# Designing a minibinder for a DUF2325 domain-containing protein

A phenylalanine on a surface loop is the landmark of this site on a DUF2325 domain-containing protein. Arginines and aspartates lie nearby, mixing a hydrophobic ring with charges of both signs. The binder has 68 residues and faces this surface with two helices and a C-terminal tail.

Target sequence, possibly one domain of the protein: MTAGLSAVVVGADRLGNIPDLLKGHNISITHHISGRDPSHQKKTLQLPSGTQLVILLTDFLGHNVMKTFRHAAQRGGIRVVACRRSVCSMQQALHQCGLCARSLPRGNAVPPS

Starting binder: HHFLYGMSKREQKRFLKRNFRWADRQVDRLAKRNPDSKRTKRLIKMLYDFMTRIEGIFEDFGLEYLDQ

Computed backbone of the complex, before any changes:
Amino acid sequence: MTAGLSAVVVGADRLGNIPDLLKGHNISITHHISGRDPSHQKKTLQLPSGTQLVILLTDFLGHNVMKTFRHAAQRGGIRVVACRRSVCSMQQALHQCGLCARSLPRGNAVPPS
Amino acid sequence: HHFLYGMSKREQKRFLKRNFRWADRQVDRLAKRNPDSKRTKRLIKMLYDFMTRIEGIFEDFGLEYLDQ
């Protein structure tokens, strides 16, 4: 059984078509954080439990906030994808990080098809 | 918005992004002084509200469509 990735999306007030695009890549959004809270400036920032991917929407996200979330992900060994809030930009970023819709089967198992 | 009068959609986008980045820099400056201060948190909140309004103007005026 191929498990999907649980992602935290940081940035923007509204996501538009991003949730549907991510679902097509087997990525579910567990939390959407606008990045507009004073606590997001602190080095002690912690990501929600179970986070497997952090997506930074760079259009309307503060520079230091972006660094803070990137560092928090790095401390947890969590992959970071940064892109503009657009389908095209996100598809390119996911492709570059190896998160294609055609994901490999889990581990060493060969799927029946 | 009167300060956008006479600007192209591309120029409006650039101007608004500059204001967003200016506010972002002020937030960063304030956060370094005393991040736990109630006054600092309030000032940061005001700047974040300004930044959120800029995003809303992008949405209201359809500026995002010009870069697609």

All structures and binding effects here are computed estimates that only experiments could confirm. Each round is compared with the baseline, the best design up to that point. Replacements are always in the binder.

## Round 1: F20E, E59P

Phe20, in the binder's first helix, rests against target Phe60. Glu59, in the second, forms salt bridges with target Arg14 and Arg85.

The variant is predicted to bind far worse and has no reliable pose. F20E puts a charge beside a hydrophobic ring, while E59P removes an acid and may distort the helix. Either could be responsible.

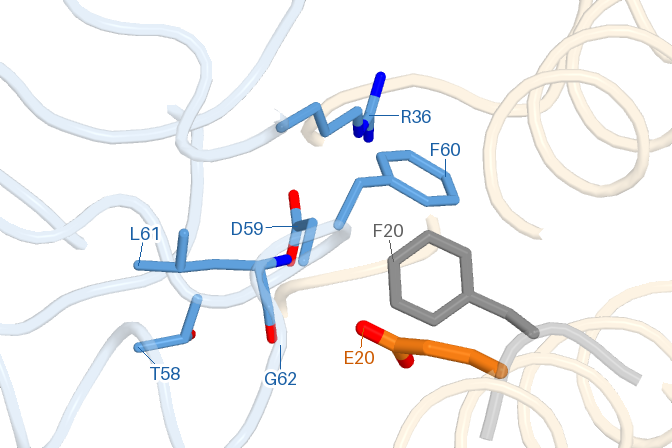
F20E near target Phe60, overlaid on the earlier design's pose, with the old side chain gray, the new one orange and target residues blue. Dashes in these pictures mark polar contacts in a single prediction; a bond that most other predictions lack is treated as absent in the text.

## Round 2: R21Y, E55N, E64D

Binder Glu55, in the second helix, lies against target Ala12, Asp13 and Phe60. It pairs with Arg36 and hydrogen-bonds to the backbone of Asp13, despite that residue's like charge. Binder Arg21 and Glu64 make no lasting contact.

Together, the replacements are predicted to bind far worse. With no dependable pose to inspect, the likeliest cause is that the shorter, neutral Asn55 cannot form the salt bridge.

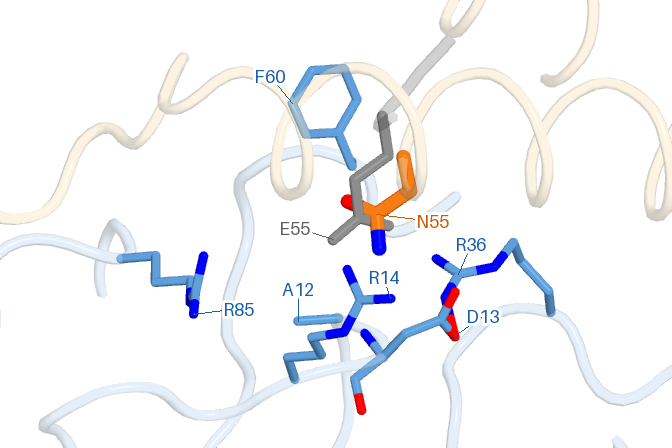
E55N among target Asp13, Arg36 and Phe60.

## Round 3: Y48E, E55P, E64D

Tyr48, in the binder's second helix, covers target Arg36, Asp37 and Pro38 and hydrogen-bonds to Gln41. Glu55 pairs with target Arg36, while the tail's Glu64 has no regular partner.

Again the design is predicted to bind far worse, and its position is uncertain. Y48E trades a broad ring for an acid near target Asp37, and E55P probably costs both a salt bridge and helix stability.

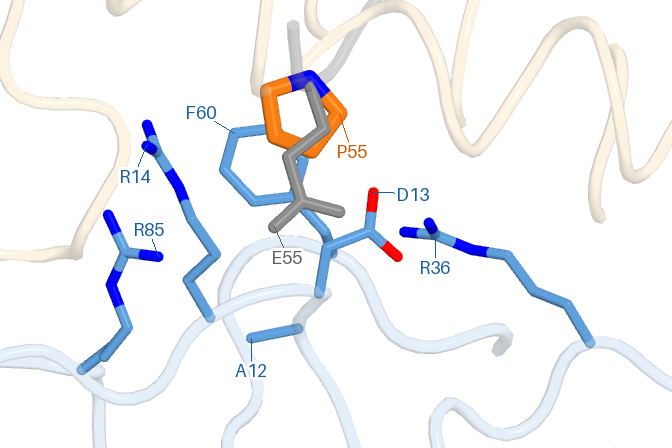
E55P, overlaid on the earlier pose, near target Asp13, Arg14 and Arg36.

## Round 4: Y48H, E59M

These replacements remove the tyrosine lying over target Arg36 to Pro38 and the glutamate paired with target Arg14 and Arg85.

The pair is predicted to bind worse, with no trustworthy pose. Histidine may be too short to reach target Gln41, and methionine offers the arginines no charge.

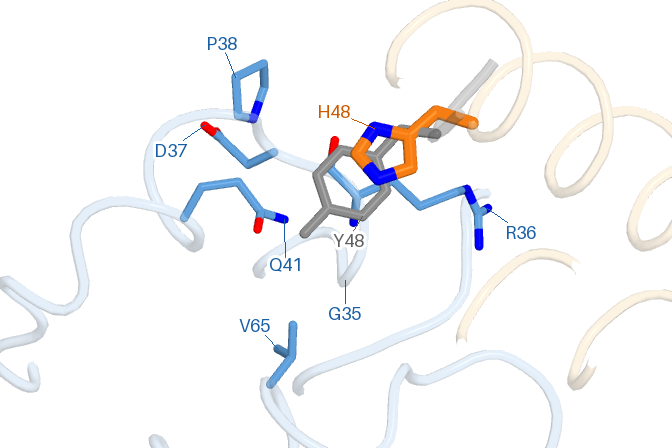
Y48H beside target Arg36, Pro38 and Gln41.

## Round 5: D24I, T52S

Asp24, in the binder's first helix, touches target Gly62 and hydrogen-bonds to the backbone of His63. Thr52, in the second, hydrogen-bonds to target Arg36.

This combination is predicted to bind far worse and cannot be placed with confidence. Serine keeps a hydroxyl, whereas isoleucine's side chain cannot accept a hydrogen bond, so D24I is the stronger suspect.

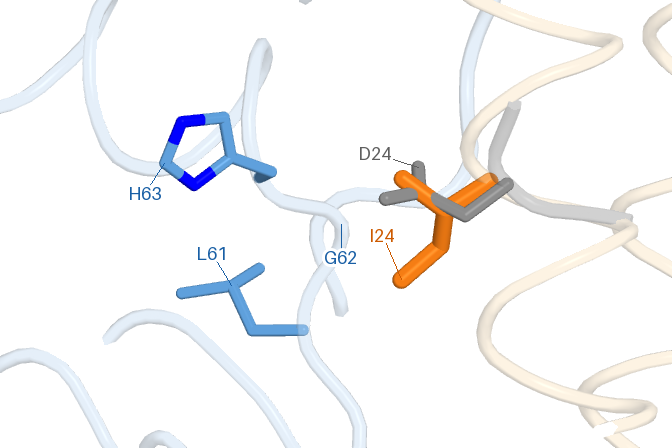
D24I, overlaid on the earlier pose, beside target Leu61, Gly62 and His63.

## Round 6: Y48W, F58Y, E64A

Binder Tyr48 lies on target Arg36 to Pro38 and bonds to Gln41, while binder Phe58 meets target Phe60. Glu64 has no consistent contact.

The resulting design is predicted to bind worse, and its pose is unresolved. Tryptophan is bulkier than tyrosine and lacks its hydroxyl, so an aromatic ring alone may not suffice at position 48.

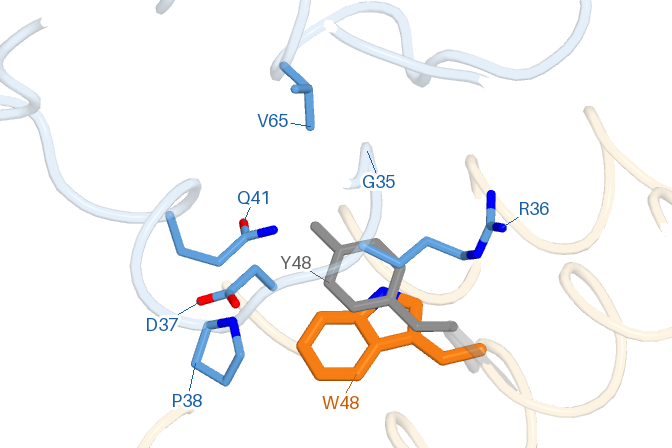
Y48W near target Asp37, Pro38 and Gln41.

## Round 7: R21L, A31L

Both positions are in the binder's first helix. Arg21 has no steady partner, and Ala31 sits against target Gln41.

With leucine at both, the binder is predicted to bind far worse. No reliable pose emerges. Leu31 could crowd target Gln41, though losing Arg21 may also matter.

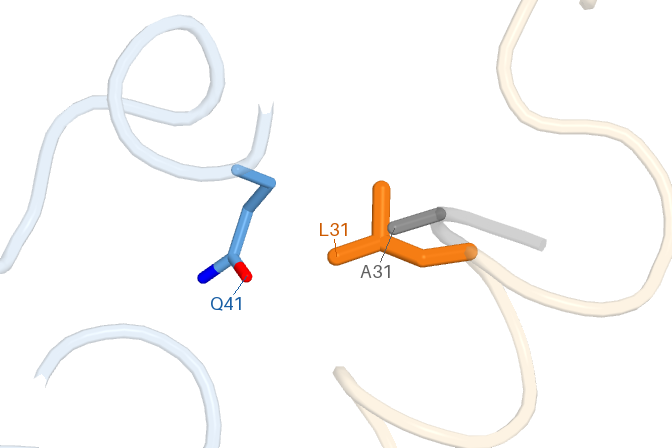
A31L next to target Gln41.

## Round 8: I44M, T52S

In the binder's second helix, Ile44 leans on target Pro38 and Thr52 hydrogen-bonds to target Arg36.

This version is predicted to bind better and becomes the baseline. Met44 stays on Pro38, while Ser52 bonds to target Asp13 as well as Arg36. Without threonine's methyl group, the hydroxyl may orient more freely, although either replacement could supply the gain. The result also strengthens the case against D24I in round 5.

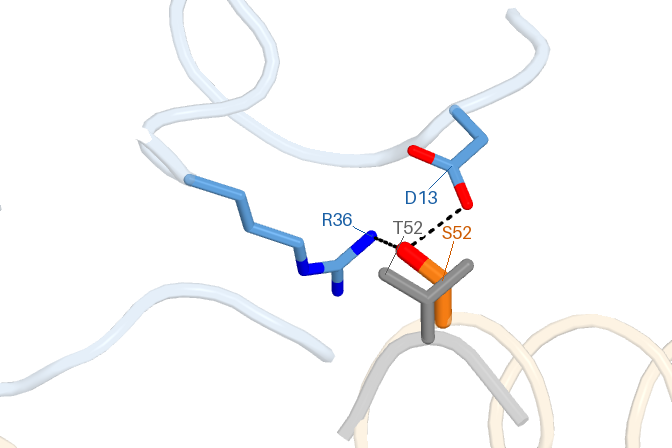
T52S with target Asp13 and Arg36.

## Round 9: K17M, V27A

Lys17, in the binder's first helix, makes no persistent contact. Val27, further along, touches target Gln41.

The new design is predicted to bind better, so both replacements carry forward. Met17 grazes target Asp59 and Phe60, and Ala27 only brushes Gln41, which now hydrogen-bonds to binder Asp28. The smaller alanine may make room for that bond, and methionine may suit the edge of Phe60 better than a charged lysine.

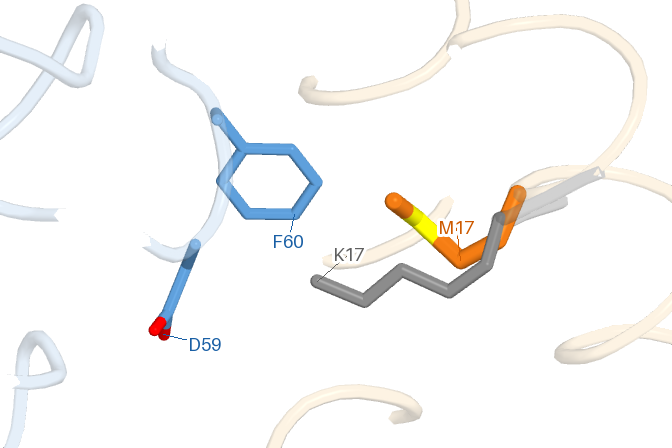
K17M near target Asp59 and Phe60.

## Round 10: M44Q, K45Q, E55D

In the current baseline, Met44 contacts target Pro38 and Gln41. Lys45 touches Pro38 and pairs with target Asp37, and Glu55 pairs with target Arg36.

Changed at all three positions, the binder is predicted to bind far worse and lacks a credible pose. Asp55 keeps the charge but may fall short of its partners. The glutamines also give up hydrophobic packing and a salt bridge, so length alone cannot be blamed.

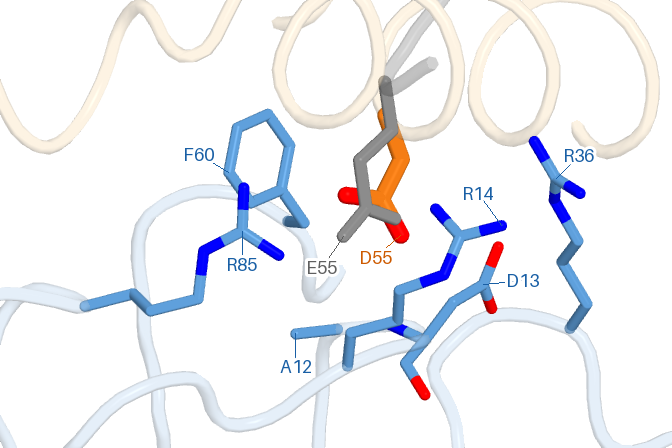
E55D among target Asp13, Arg36 and Arg85.

## Round 11: M51D, E55F

Binder Met51 only skims target Arg36. One helical turn away, Glu55 bonds to that arginine and to the backbone of target Asp13.

The variant is predicted to bind far worse, with no convincing placement. Phenylalanine cannot reproduce those polar bonds, and a new acid at position 51 apparently does not compensate.

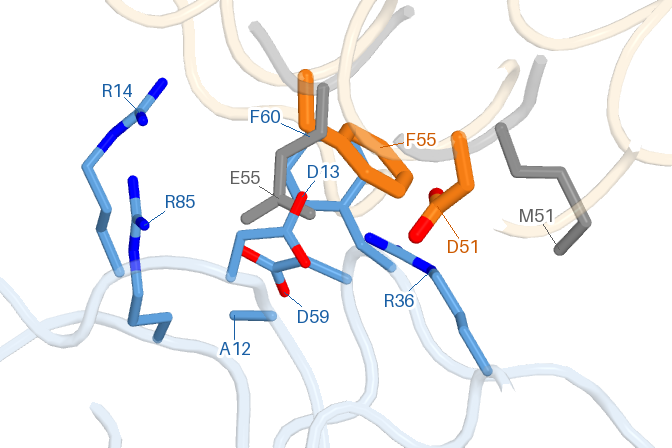
E55F and M51D, overlaid on the earlier pose, near target Asp13, Arg36 and Phe60.

## Round 12: K32A, E59D, E64G

Lys32, in the binder's first helix, has no stable contact. Glu59 pairs with target Arg14 and Arg85, and in this baseline Glu64 also pairs with Arg85.

Predicted to bind better, this design takes over as the baseline. Asp59 keeps the bridge to Arg85 only, and neither Ala32 nor Gly64 holds a contact. Elsewhere, binder Arg21 gains hydrogen bonds to the backbone of target Thr58 and Asp59, and Glu55 to that of Arg14. The replaced residues lose contacts, so the benefit may come from a subtle reseating of the binder.

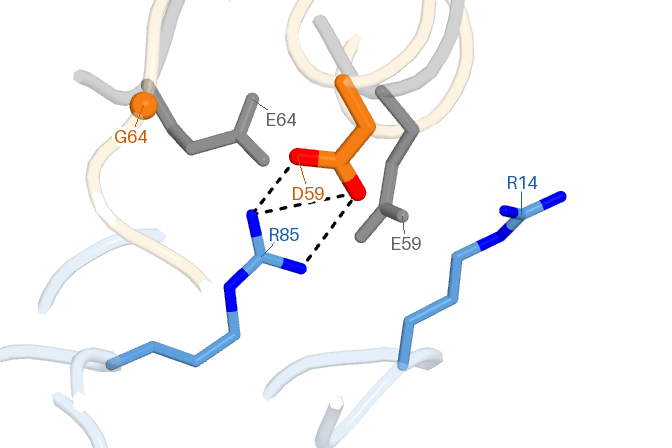
E59D and E64G with target Arg14 and Arg85.

## Round 13: M17I, M44I, E55I

Binder Met17 now rests on target Phe60, and Met44 on Pro38 and Gln41. Glu55 bridges target Arg36 and Arg85 and bonds to the backbone of Asp13 and Arg14.

The isoleucine variant is predicted to bind far worse, and its pose is unreliable. Ile44 was compatible with the starting interface, so suspicion falls mainly on the lost polar network of Glu55, with M17I a possible contributor.

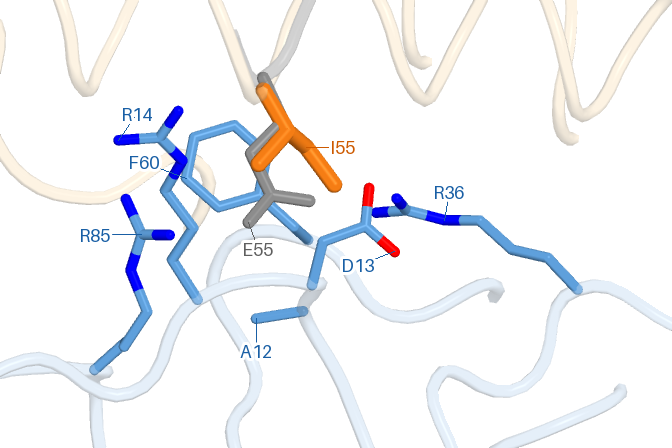
E55I, overlaid on the earlier pose, among target Arg14, Arg36 and Arg85.

## Round 14: M17K, S52T, D59E

Each replacement restores a starting residue. In the baseline, Met17 touches target Phe60, Ser52 bonds to Asp13 and Arg36, and Asp59 pairs with Arg85.

The reverted design is predicted to bind worse. Lys17 leaves Phe60, Thr52 bonds only to Arg36, and binder Arg21 loses its hold on the target backbone. Glu59 keeps Arg85 and touches Arg14, and the tail gains contacts, but these apparently do not offset the losses.

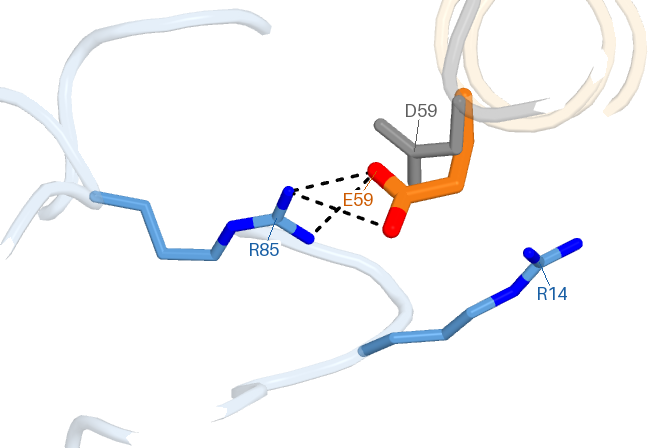
D59E beside target Arg14 and Arg85.

## Round 15: F58Y, L66D

Binder Phe58 lies against target Phe60. Leu66, in the tail, nestles against target Arg14, Leu15, Gly16 and Arg85.

The variant is predicted to bind about as well as the baseline, which stays in place. Tyr58 preserves the ring contact. Asp66 has no steady partner, but binder Asp67 gains a hydrogen bond to target Ser86, so the tail may adapt. The apparent tolerance of Tyr58 also makes Y48W the likelier problem in round 6.

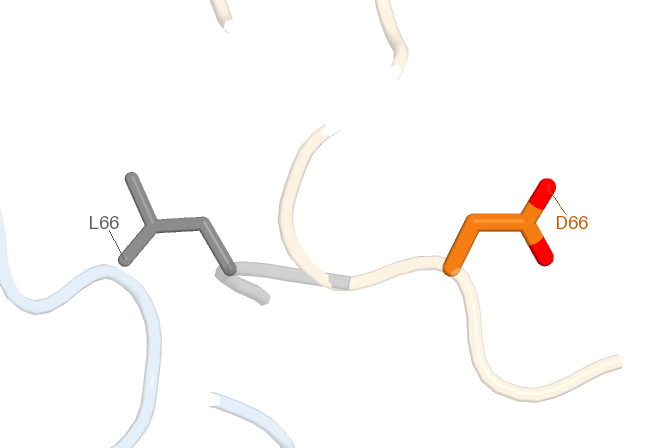
L66D, with the old binder overlaid on the new pose and no target residue close enough to draw.

## Round 16: A31S, S52G, L66I

Binder Ala31 touches target Gln41, Ser52 bonds to Asp13 and Arg36, and Leu66 covers Arg14 to Gly16 and Arg85.

This set is predicted to bind worse. Ser31 and Gly52 scarcely reach their partners, and Ile66 retains only Arg85. Binder Arg21 and Glu55 also lose some bonds to the target backbone. Because round 15 tolerates losing Leu66, the missing hydroxyl and poor helix propensity of Gly52 are plausible causes.

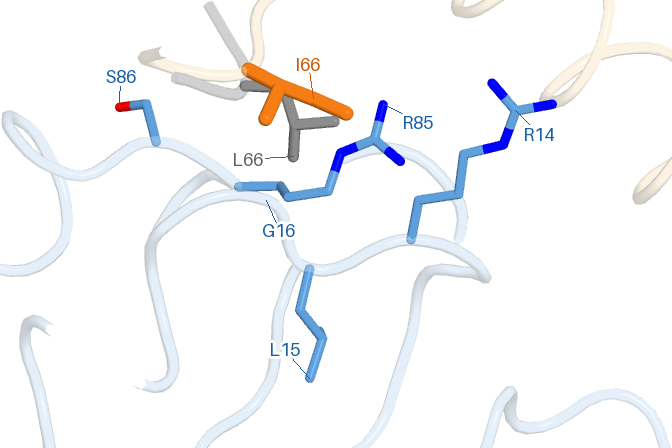
L66I near target Arg14, Gly16 and Arg85.

## The best design

The round 12 design is best overall and is predicted to bind far better than the start, with a confidently modelled interface. It carries K17M, V27A, K32A, I44M, T52S, E59D and E64G.

Final binder: HHFLYGMSKREQKRFLMRNFRWADRQADRLAARNPDSKRTKRLMKMLYDFMSRIEGIFDDFGLGYLDQ

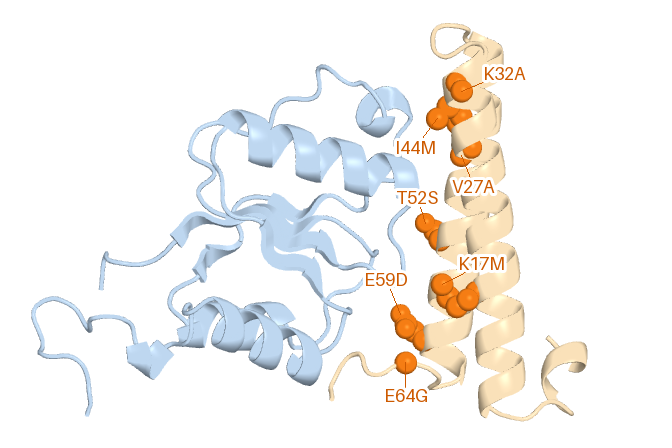
The final complex, with the target pale blue, the binder pale orange and side chains that differ from the start as orange spheres.

## What this target wants

Every round combines replacements, so preferences at individual positions are inferences. The predictions most consistently favor glutamate at binder position 55, reaching target Arg36, Arg85 and the Asp13–Arg14 backbone. Around it they favor serine at 52 and an acid at 59, aspartate in the best design.

They also favor hydrophobic cover for target Phe60, from binder Met17, Phe20 and either phenylalanine or tyrosine at 58. Binder Tyr48 and Met44 suit the surface around target Pro38. On the first helix, Arg21 and Asp24 hold the target backbone and Asp28 bonds to target Gln41, with small alanines at 27 and 31. The tail appears more adaptable.

The modelled results argue against shortening or neutralizing Glu55, replacing Tyr48, or putting proline or glycine in the second helix. Charge at 20, a hydrophobic residue at 24 and bulk at 31 also look best avoided.